# Antibody swaps against a DUF1905 domain-containing protein

Target, a DUF1905 domain-containing protein from Alphaproteobacteria: MAFFPYAFEGAVVHHDLGGMIYTAIFLPDELAAELPFDGPRLRATGEVNDVAFAAAWQPSRGRWYMMLSKKLLRDAGLAVGDVAEVRFRIEPTDQVDAHPDIERALDADDALRRAWDALTPGKRRGWTHRVGSAKTAPTRLKRLVELTSALSGGPDPFARRSKA

Starting Fv, with heavy (HC) and light (LC) chains each numbered sequentially: VH: QVQLVQSGAEVKKPGSSVKVSCKASGGDTSVANISWVRQAPGQGLEWMGGIVGKRLTTNYAQKFQGRVTITADESTSTAYMELSSLRSEDTAVYYCARAMPFFSLSTRLLSLYLAIWGQGTTVTVSS VL: QSALTQPASVSASPGQSITISCTGTSSDDGRSIIRSWYQQHPGKAPKLLIFDVSKRPSGVSHRFSGSKSGNTASLTISGLQAEDEADYYCASEPELGSYVFGTGTKVTVL

Predicted starting complex, target first:
Amino acid sequence: MAFFPYAFEGAVVHHDLGGMIYTAIFLPDELAAELPFDGPRLRATGEVNDVAFAAAWQPSRGRWYMMLSKKLLRDAGLAVGDVAEVRFRIEPTDQVDAHPDIERALDADDALRRAWDALTPGKRRGWTHRVGSAKTAPTRLKRLVELTSALSGGPDPFARRSKA
Amino acid sequence: QVQLVQSGAEVKKPGSSVKVSCKASGGDTSVANISWVRQAPGQGLEWMGGIVGKRLTTNYAQKFQGRVTITADESTSTAYMELSSLRSEDTAVYYCARAMPFFSLSTRLLSLYLAIWGQGTTVTVSS
Amino acid sequence: QSALTQPASVSASPGQSITISCTGTSSDDGRSIIRSWYQQHPGKAPKLLIFDVSKRPSGVSHRFSGSKSGNTASLTISGLQAEDEADYYCASEPELGSYVFGTGTKVTVL
Repeated sequence: MAFFPYAFEGAVVHHDLGGMIYTAIFLPDELAAELPFDGPRLRATGEVNDVAFAAAWQPSRGRWYMMLSKKLLRDAGLAVGDVAEVRFRIEPTDQVDAHPDIERALDADDALRRAWDALTPGKRRGWTHRVGSAKTAPTRLKRLVELTSALSGGPDPFARRSKA
Repeated sequence: QVQLVQSGAEVKKPGSSVKVSCKASGGDTSVANISWVRQAPGQGLEWMGGIVGKRLTTNYAQKFQGRVTITADESTSTAYMELSSLRSEDTAVYYCARAMPFFSLSTRLLSLYLAIWGQGTTVTVSS
Repeated sequence: QSALTQPASVSASPGQSITISCTGTSSDDGRSIIRSWYQQHPGKAPKLLIFDVSKRPSGVSHRFSGSKSGNTASLTISGLQAEDEADYYCASEPELGSYVFGTGTKVTVL
């Protein structure tokens, strides 16, 4: 059994990030003080209720949280309001940064993560630029939905807009 | 597969010092949250001191304050415990142990449970 | 600072259940709560047996259970087996990373 140097109990919650609602778990502040945060993300591998994960701790308003994918929740038998046992280790950072909003969406959905990883580096840079260059939050959300629809094999990520 | 491997047995004279090493290997080799616990022959476990957190803050049991020095070398993944002014009652097995930090919702406490133990180092102090 | 009091010894026959008590000084501050138990076989290093009052690390038999009432913690060993013959220590953590161990209980399997 792999050794995980950090562990905690935490509640599964909804986390609203600029109009996107994610299922997440927050790192207790007492444990966060023990972690080597030196950037905008801290990658981790571990287990939630004995189900393996690879994800990242991300900042929000002075706290740190981790997205829980739909697959992870299902496999662990977890729903919002449940208490989960999390065990993890910190992993070295070795990947090209995407925009924070893109990373949050990918962390919440394993299928989107796989589709994103299948893109060429050029396409990943292109989407990162398109989302990151939005001048307003509504425009950024629109472009993020465009990306997630494209990654899901959808030809029209803005179908609700076409009725005008 | 994380292991703590301690230095070998030592025989010392009263008034001298001993320095025991504890090397972490086989996975997460951090030296944070290492404690030292001793056990005299036929006696119970006695916590001596330790290293807490990523800042490597040292804590010492009051009984040993002034005689024990605990240090760590992150580059070699090794913690050390040095006990000075040895007496015959310091004859014991000296263990290092690494804690697993755990935050409990029911107690609302962060705790450091001694999850990984070294094999022990016998120190004999004889006149 | 304050020792945690355990019975010096407990014995029982194979298949029986035993309970080891551990009593500390009462406190409402929370840090003095007795939260862990360690098992030590002769000549071996201690092993974490129970943490967070009642939780078992991976690989620890469900025959071991922990509980707490007031300032007293209890370790119960059900279905006693020969390999359970060992010394058992409770522990508290009055300050983060500082420990107080109980006096120890020798369990003998008859």

All structures and binding effects here are computed, not measured.

## Round 1: HC Asp28→Phe

HC Asp28, in CDR-H1, only grazes the target's Pro5. Provided Phe replaces it, the binder's hold is predicted to tighten greatly. The ring packs against target Phe3 and Pro5, a nonpolar patch that probably suits it better than a carboxylate. LC Ser58 loses contact with target Met1. This becomes the working design.

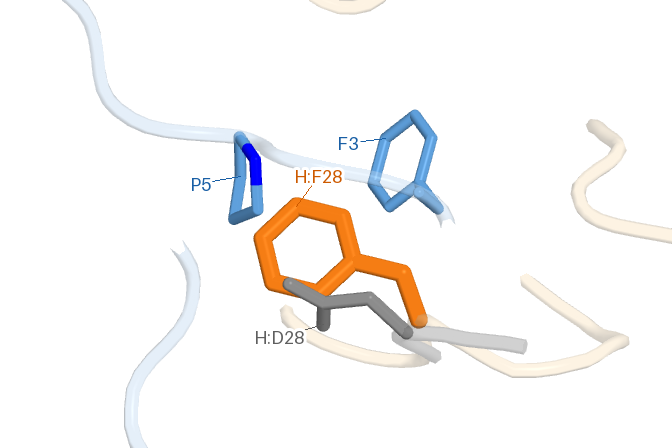
HC Asp28→Phe beside target Phe3 and Pro5, with the old side chain gray, the new one orange and target residues blue. These views use one predicted model apiece and draw its polar contacts as dashes; the text goes by what most predictions agree on, which may be fewer bonds.

## Round 2: HC Lys54→Arg

HC Lys54, in CDR-H2, hydrogen-bonds to the backbone of target Leu35. Per the model, binding after this swap moves neither up nor down. Arg lies against target Glu34, Leu35 and Pro36 without that bond, perhaps an even trade. The working design keeps Lys.

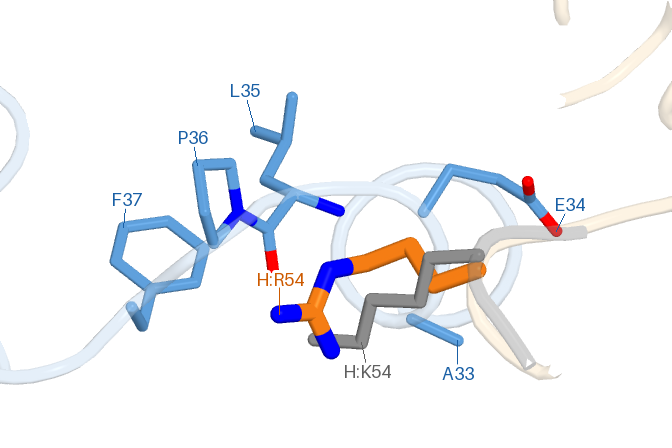
HC Lys54→Arg near target Glu34, Leu35 and Pro36.

## Round 3: HC Leu110→Val

HC Leu110, in CDR-H3, rests on Glu30 and Leu31 in a target helix. With Val, the binder likely ranks below the working design. Val reaches only Glu30, and although HC Lys54 picks up target Glu34, the lost hydrophobic contact may matter more. Leu stays.

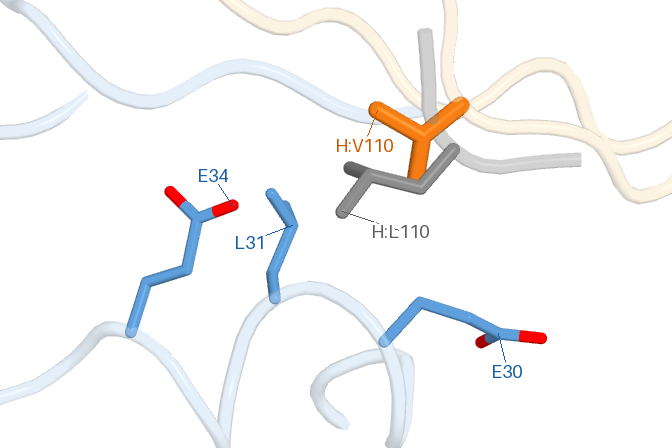
HC Leu110→Val near target Glu30, Leu31 and Glu34.

## Round 4: HC Leu105→Tyr/Leu110→Glu

HC Leu105, also in CDR-H3, covers target Glu9, Gly10 and Val83, and its backbone hydrogen-bonds to Glu9. HC Leu110 sits on target Glu30 and Leu31. Versus the working design, this variant is probably a much weaker binder. The model cannot place it reliably. Tyr may be too bulky, or the new Glu may repel target Glu30, but the pair doesn't separate these possibilities. Both are dropped.

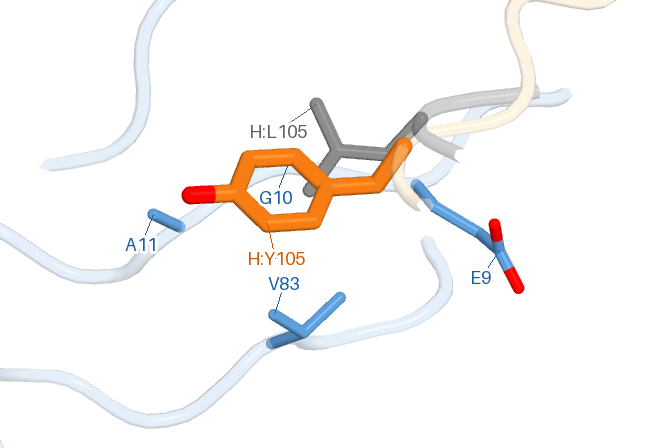
HC Leu105→Tyr near target Glu9, Gly10 and Val83.

## Round 5: HC Leu110→Ile

This swaps HC Leu110, on target Glu30 and Leu31, for its isomer. With Ile present, the hold is expected to loosen. Both contacts survive, and HC Lys54 even adds packing on target Glu34 and a hydrogen bond to the Ala33 backbone, so contacts don't explain it. Ile and Val both branch at the β-carbon, which may suit this loop position poorly. Leu is retained.

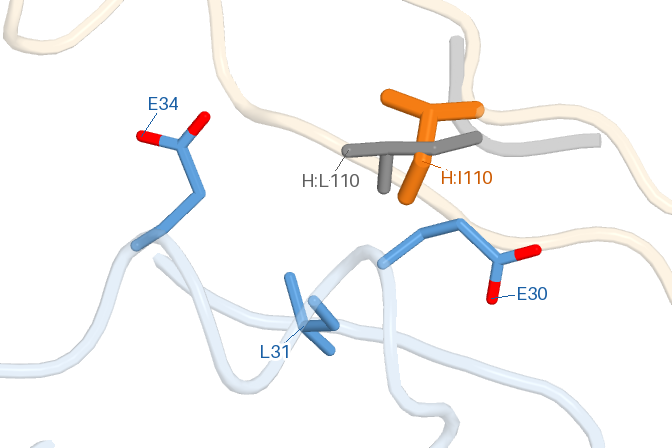
HC Leu110→Ile beside target Glu30, Leu31 and Glu34.

## Round 6: HC Phe102→Gly

HC Phe102, in CDR-H3, lies along the target strand at Ala7, Phe8 and Glu9. Modelled binding after the swap falls sharply, and no dependable pose emerges. Gly removes the ring and frees the backbone, plausibly costing both packing and loop shape. The working design is unchanged.

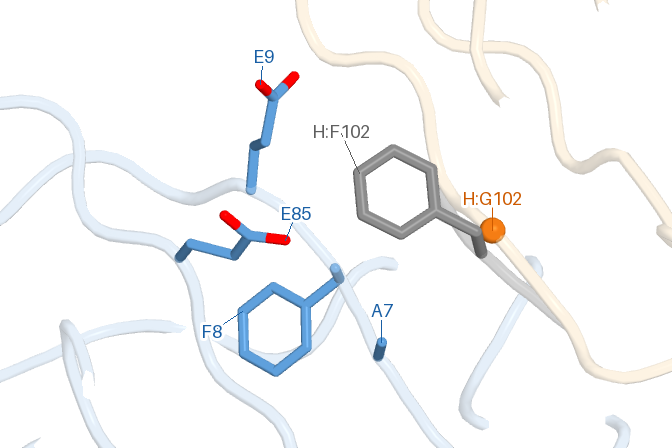
HC Phe102→Gly laid onto the earlier design's pose, with target Ala7, Phe8 and Glu9.

## Round 7: HC Met100→Leu/Phe102→Ile

In CDR-H3, HC Met100 touches target Phe3 and Pro5, while HC Phe102 covers target Ala7 through Glu9. With these swaps, the binder likely ranks far below the working design. Its placement is uncertain. Both replacements are hydrophobic, which suggests shape matters too, though neither can be blamed individually. Neither is kept.

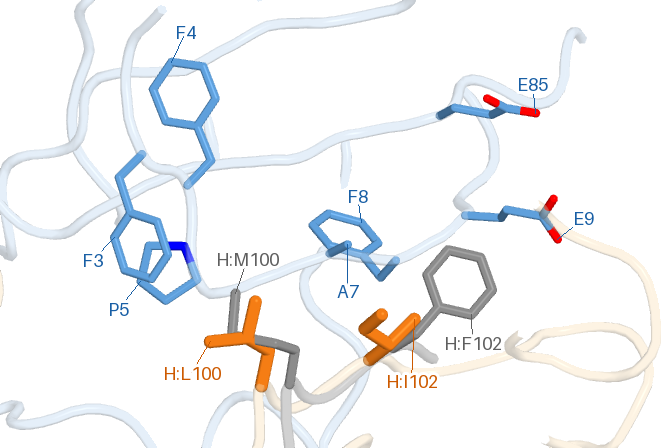
HC Met100→Leu/Phe102→Ile near target Phe3, Pro5, Ala7, Phe8 and Glu9.

## Round 8: LC Lys55→Arg

LC Lys55, in CDR-L2, forms a salt bridge with target Glu9. Versus the working design, the Arg variant is probably the weaker binder. Arg packs on Glu9 and bridges to both it and target Glu85, so the contacts offer no explanation, and an extra salt bridge need not mean a gain. Lys stays.

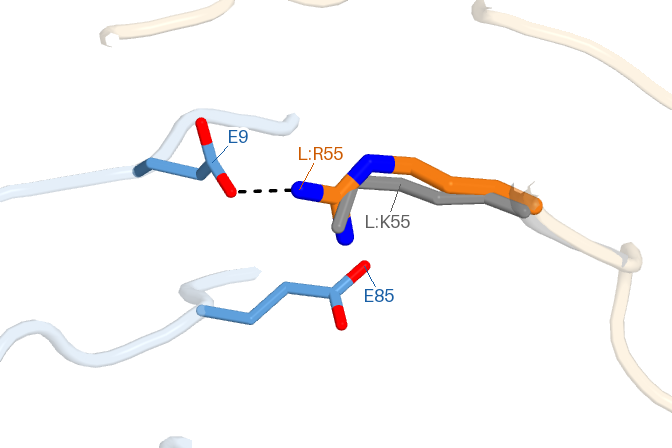
LC Lys55→Arg with target Glu9 and Glu85.

## Round 9: HC Phe103→Asn/Leu110→Arg

HC Phe103, in CDR-H3, pairs its backbone with target Ala7 and Glu9 and sets its ring against Phe8, Pro28 and Glu30. HC Leu110 meets target Glu30 and Leu31. Given both swaps, the predicted hold loosens drastically, with no trustworthy pose. Two polar replacements presumably disrupt the packing between the target's strand and helix, in unknown shares. Both are discarded.

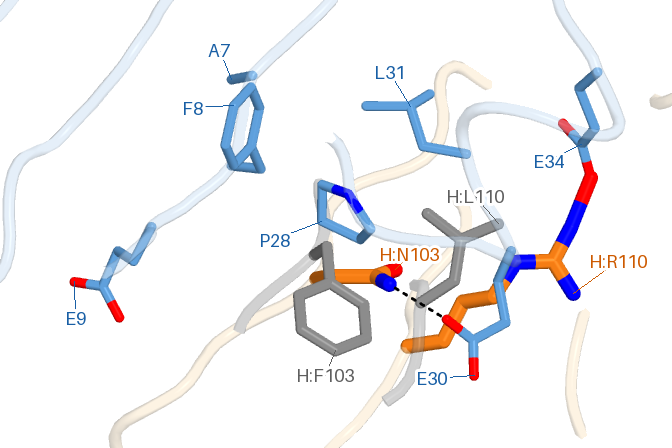
HC Phe103→Asn/Leu110→Arg near target Phe8, Pro28, Glu30 and Leu31.

## Round 10: HC Lys54→Arg/Ala99→Gly

HC Lys54 bonds to the target's Leu35 backbone, and HC Ala99, at the base of CDR-H3, has no lasting target contact. Per the model, binding moves strongly upward. Arg now keeps the Leu35 bond while packing on target Glu34, Leu35 and Pro36. Gly still makes no steady contact, and HC Pro101 loses a contact with target Leu31.

Arg alone was neutral, so Gly99 matters in this pairing, perhaps by letting the loop settle differently. Whether it would help without Arg is untested. Both swaps join the working design.

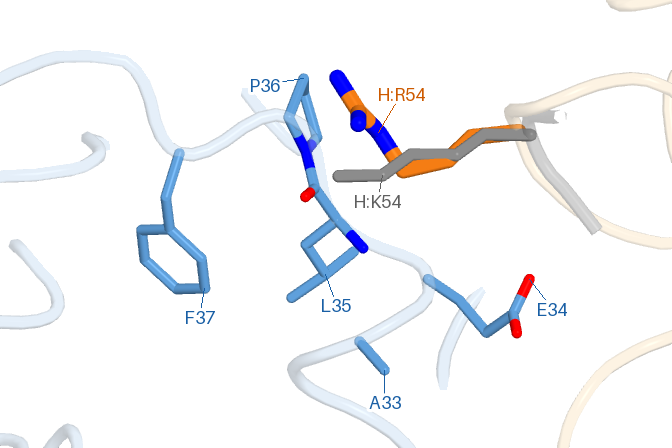
HC Lys54→Arg beside target Glu34, Leu35 and Pro36.

## Round 11: LC Asp52→His/Lys55→Tyr

LC Asp52, in CDR-L2, sits near the like-charged target Glu9, and LC Lys55 now bridges to target Glu9 and Glu85. With this pair, the binder likely ranks well below the working design. His makes no steady contact, while Tyr packs on and hydrogen-bonds to Glu9. HC Asn33 gains a bond to target Glu34, and HC Pro101 regains target Leu31. The lost salt bridges may outweigh all this and any relief from repulsion. The pair is dropped.

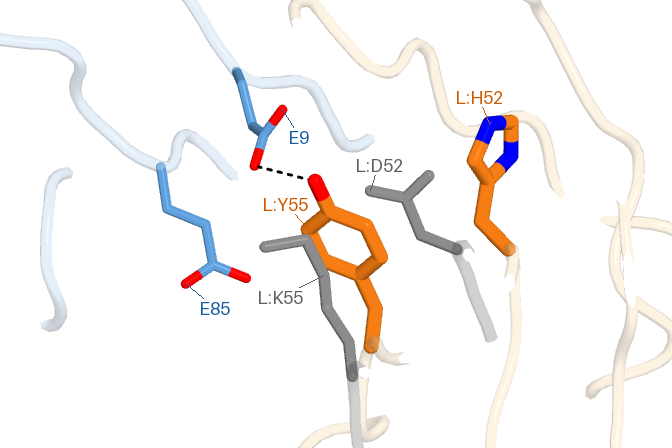
LC Asp52→His/Lys55→Tyr with target Glu9 and Glu85.

## Round 12: HC Phe102→Leu

HC Phe102 spans target Ala7, Phe8 and Glu9. Versus the working design, the Leu variant is probably a far weaker binder. Leu touches only Ala7. Together with the Gly result, this suggests the strand needs a broad, flat ring over it. Phe remains.

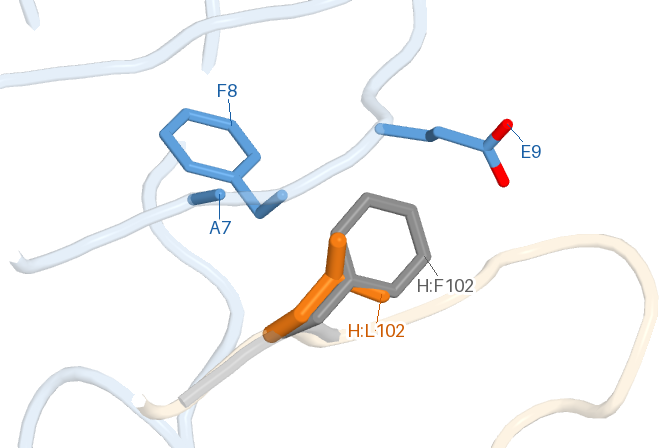
HC Phe102→Leu against target Ala7, Phe8 and Glu9.

## Round 13: LC Lys55→Tyr

Here LC Lys55, the partner of target Glu9 and Glu85, changes alone. With Tyr in place, the hold is expected to loosen greatly. Tyr again packs on and hydrogen-bonds to Glu9, but a neutral hydroxyl seems a poor substitute for a cation beside two acids. This swap is enough for a large predicted loss without His52, and is not kept.

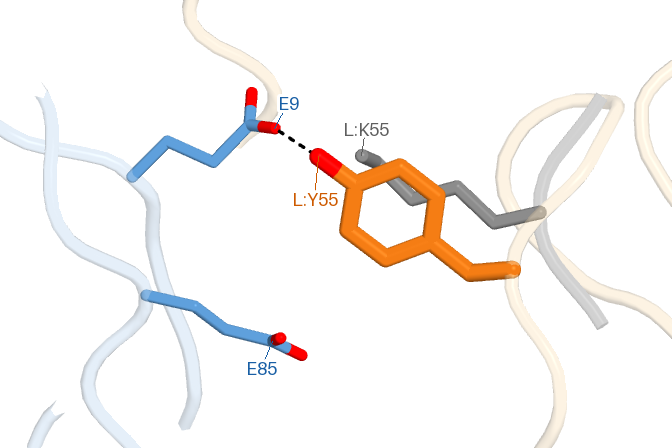
LC Lys55→Tyr with target Glu9 and Glu85.

## Round 14: HC Leu105→Val

HC Leu105 packs on target Glu9, Gly10 and Val83. Computed binding after the swap moves downward. Val keeps the packing and backbone bond at Glu9 but appears too short for Gly10 and Val83. New contacts from the HC Arg54 backbone to target Glu34 and from HC Pro101 to target Leu31 don't compensate. Leu stays.

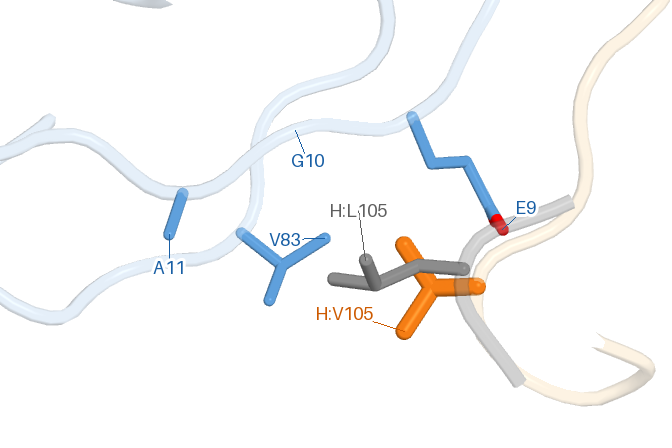
HC Leu105→Val near target Glu9, Gly10 and Val83.

## Round 15: HC Phe103→Asp

HC Phe103 lies against target Phe8, Pro28 and Glu30, with backbone bonds to Ala7 and Glu9. With Asp, the binder likely ranks far beneath the working design. No pose is convincing. Losing the ring and putting an acid in a largely nonpolar site near Glu30 could both contribute. Phe is retained.

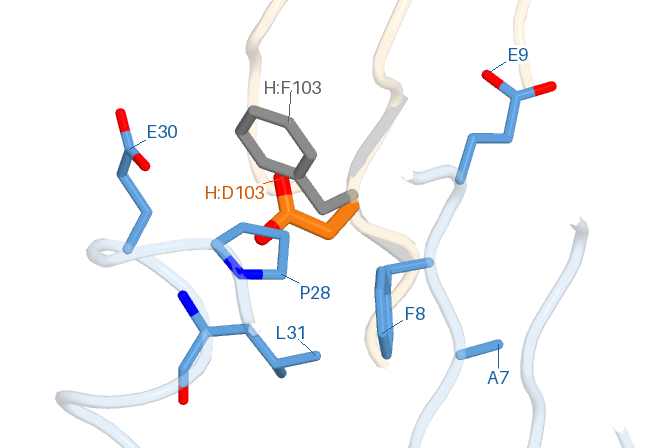
HC Phe103→Asp laid onto the earlier design's pose, with target Phe8, Pro28 and Glu30.

## Round 16: HC Pro101→Tyr

HC Pro101, in CDR-H3, packs on target Tyr6 and shares a backbone hydrogen bond with Ala7. Versus the working design, the Tyr variant is probably the stronger binder. It keeps those contacts and adds a backbone bond to target Pro5, plausibly through the amide hydrogen that proline lacks. Its side chain also reaches target Leu31 and Glu34, hydrogen-bonding to the latter, and the HC Arg54 backbone bonds to Glu34 too. Tyr enters the working design.

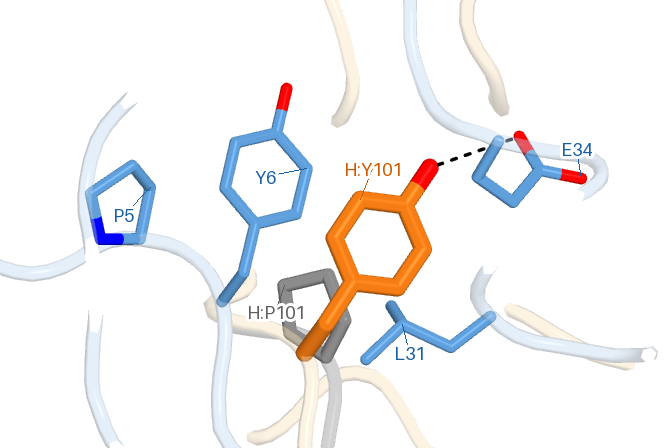
HC Pro101→Tyr among target Pro5, Tyr6, Leu31 and Glu34.

## Round 17: HC Phe103→Tyr/LC Ile33→Gly

HC Phe103 contacts the target's Ala7–Glu9 strand, Pro28 and Glu30, whereas LC Ile33, in CDR-L1, has no regular target contact. With both swaps present, the predicted hold stays about the same. Tyr reproduces Phe's contacts, suggesting the ring is what counts, and Gly remains off the interface. HC Arg54 loses its bond to target Leu35. Neither swap is carried forward.

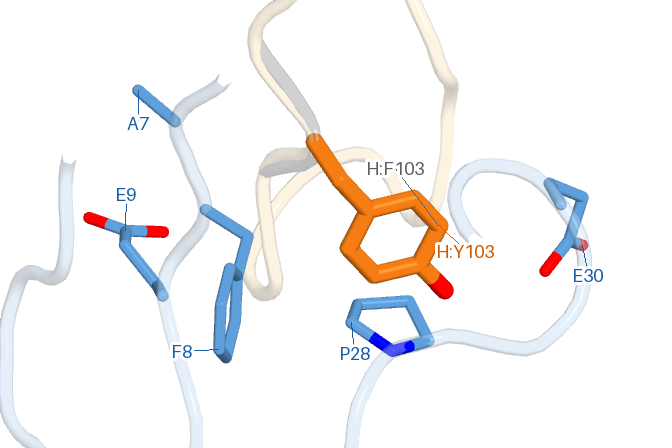
HC Phe103→Tyr with target Ala7, Phe8, Glu9, Pro28 and Glu30.

## The final design and what the target wants

The best design overall carries HC Asp28→Phe/Lys54→Arg/Ala99→Gly/Pro101→Tyr. It is predicted to bind far better than the start, with a confidently modelled interface.

Final sequence: VH: QVQLVQSGAEVKKPGSSVKVSCKASGGFTSVANISWVRQAPGQGLEWMGGIVGRRLTTNYAQKFQGRVTITADESTSTAYMELSSLRSEDTAVYYCARGMYFFSLSTRLLSLYLAIWGQGTTVTVSS VL: QSALTQPASVSASPGQSITISCTGTSSDDGRSIIRSWYQQHPGKAPKLLIFDVSKRPSGVSHRFSGSKSGNTASLTISGLQAEDEADYYCASEPELGSYVFGTGTKVTVL

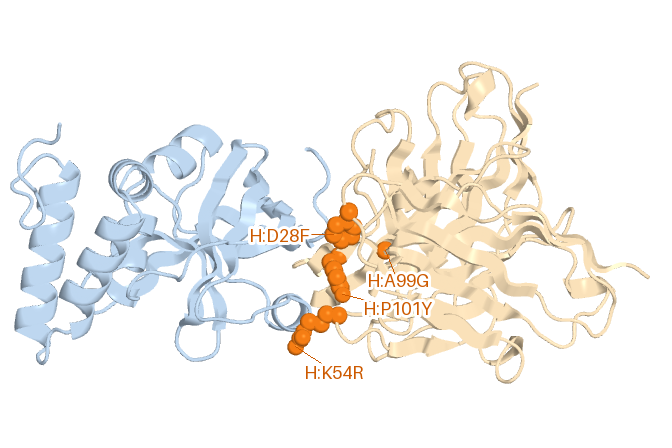
The whole final complex, with the target pale blue, the binder pale orange and side chains that differ from the start as orange spheres.

The predictions favor a CDR-H3 that pairs its backbone with the target's Pro5–Glu9 stretch and presents three consecutive aromatics. HC 101 does well as Tyr, reaching the target helix. HC 102 prefers Phe, and HC 103 needs a ring, with Tyr apparently tolerated in place of Phe. Leu suits HC 105, over target Gly10 and Val83, and HC 110, on target Glu30 and Leu31.

Around that core, the model favors Phe at HC 28 against target Phe3 and Pro5, Arg at HC 54 together with Gly at HC 99, and Lys at LC 55 facing target Glu9 and Glu85. It disfavors smaller nonaromatic residues at HC 102 and 103, Val at HC 105, either Val or Ile at HC 110, and replacing LC Lys55 with Tyr or even Arg.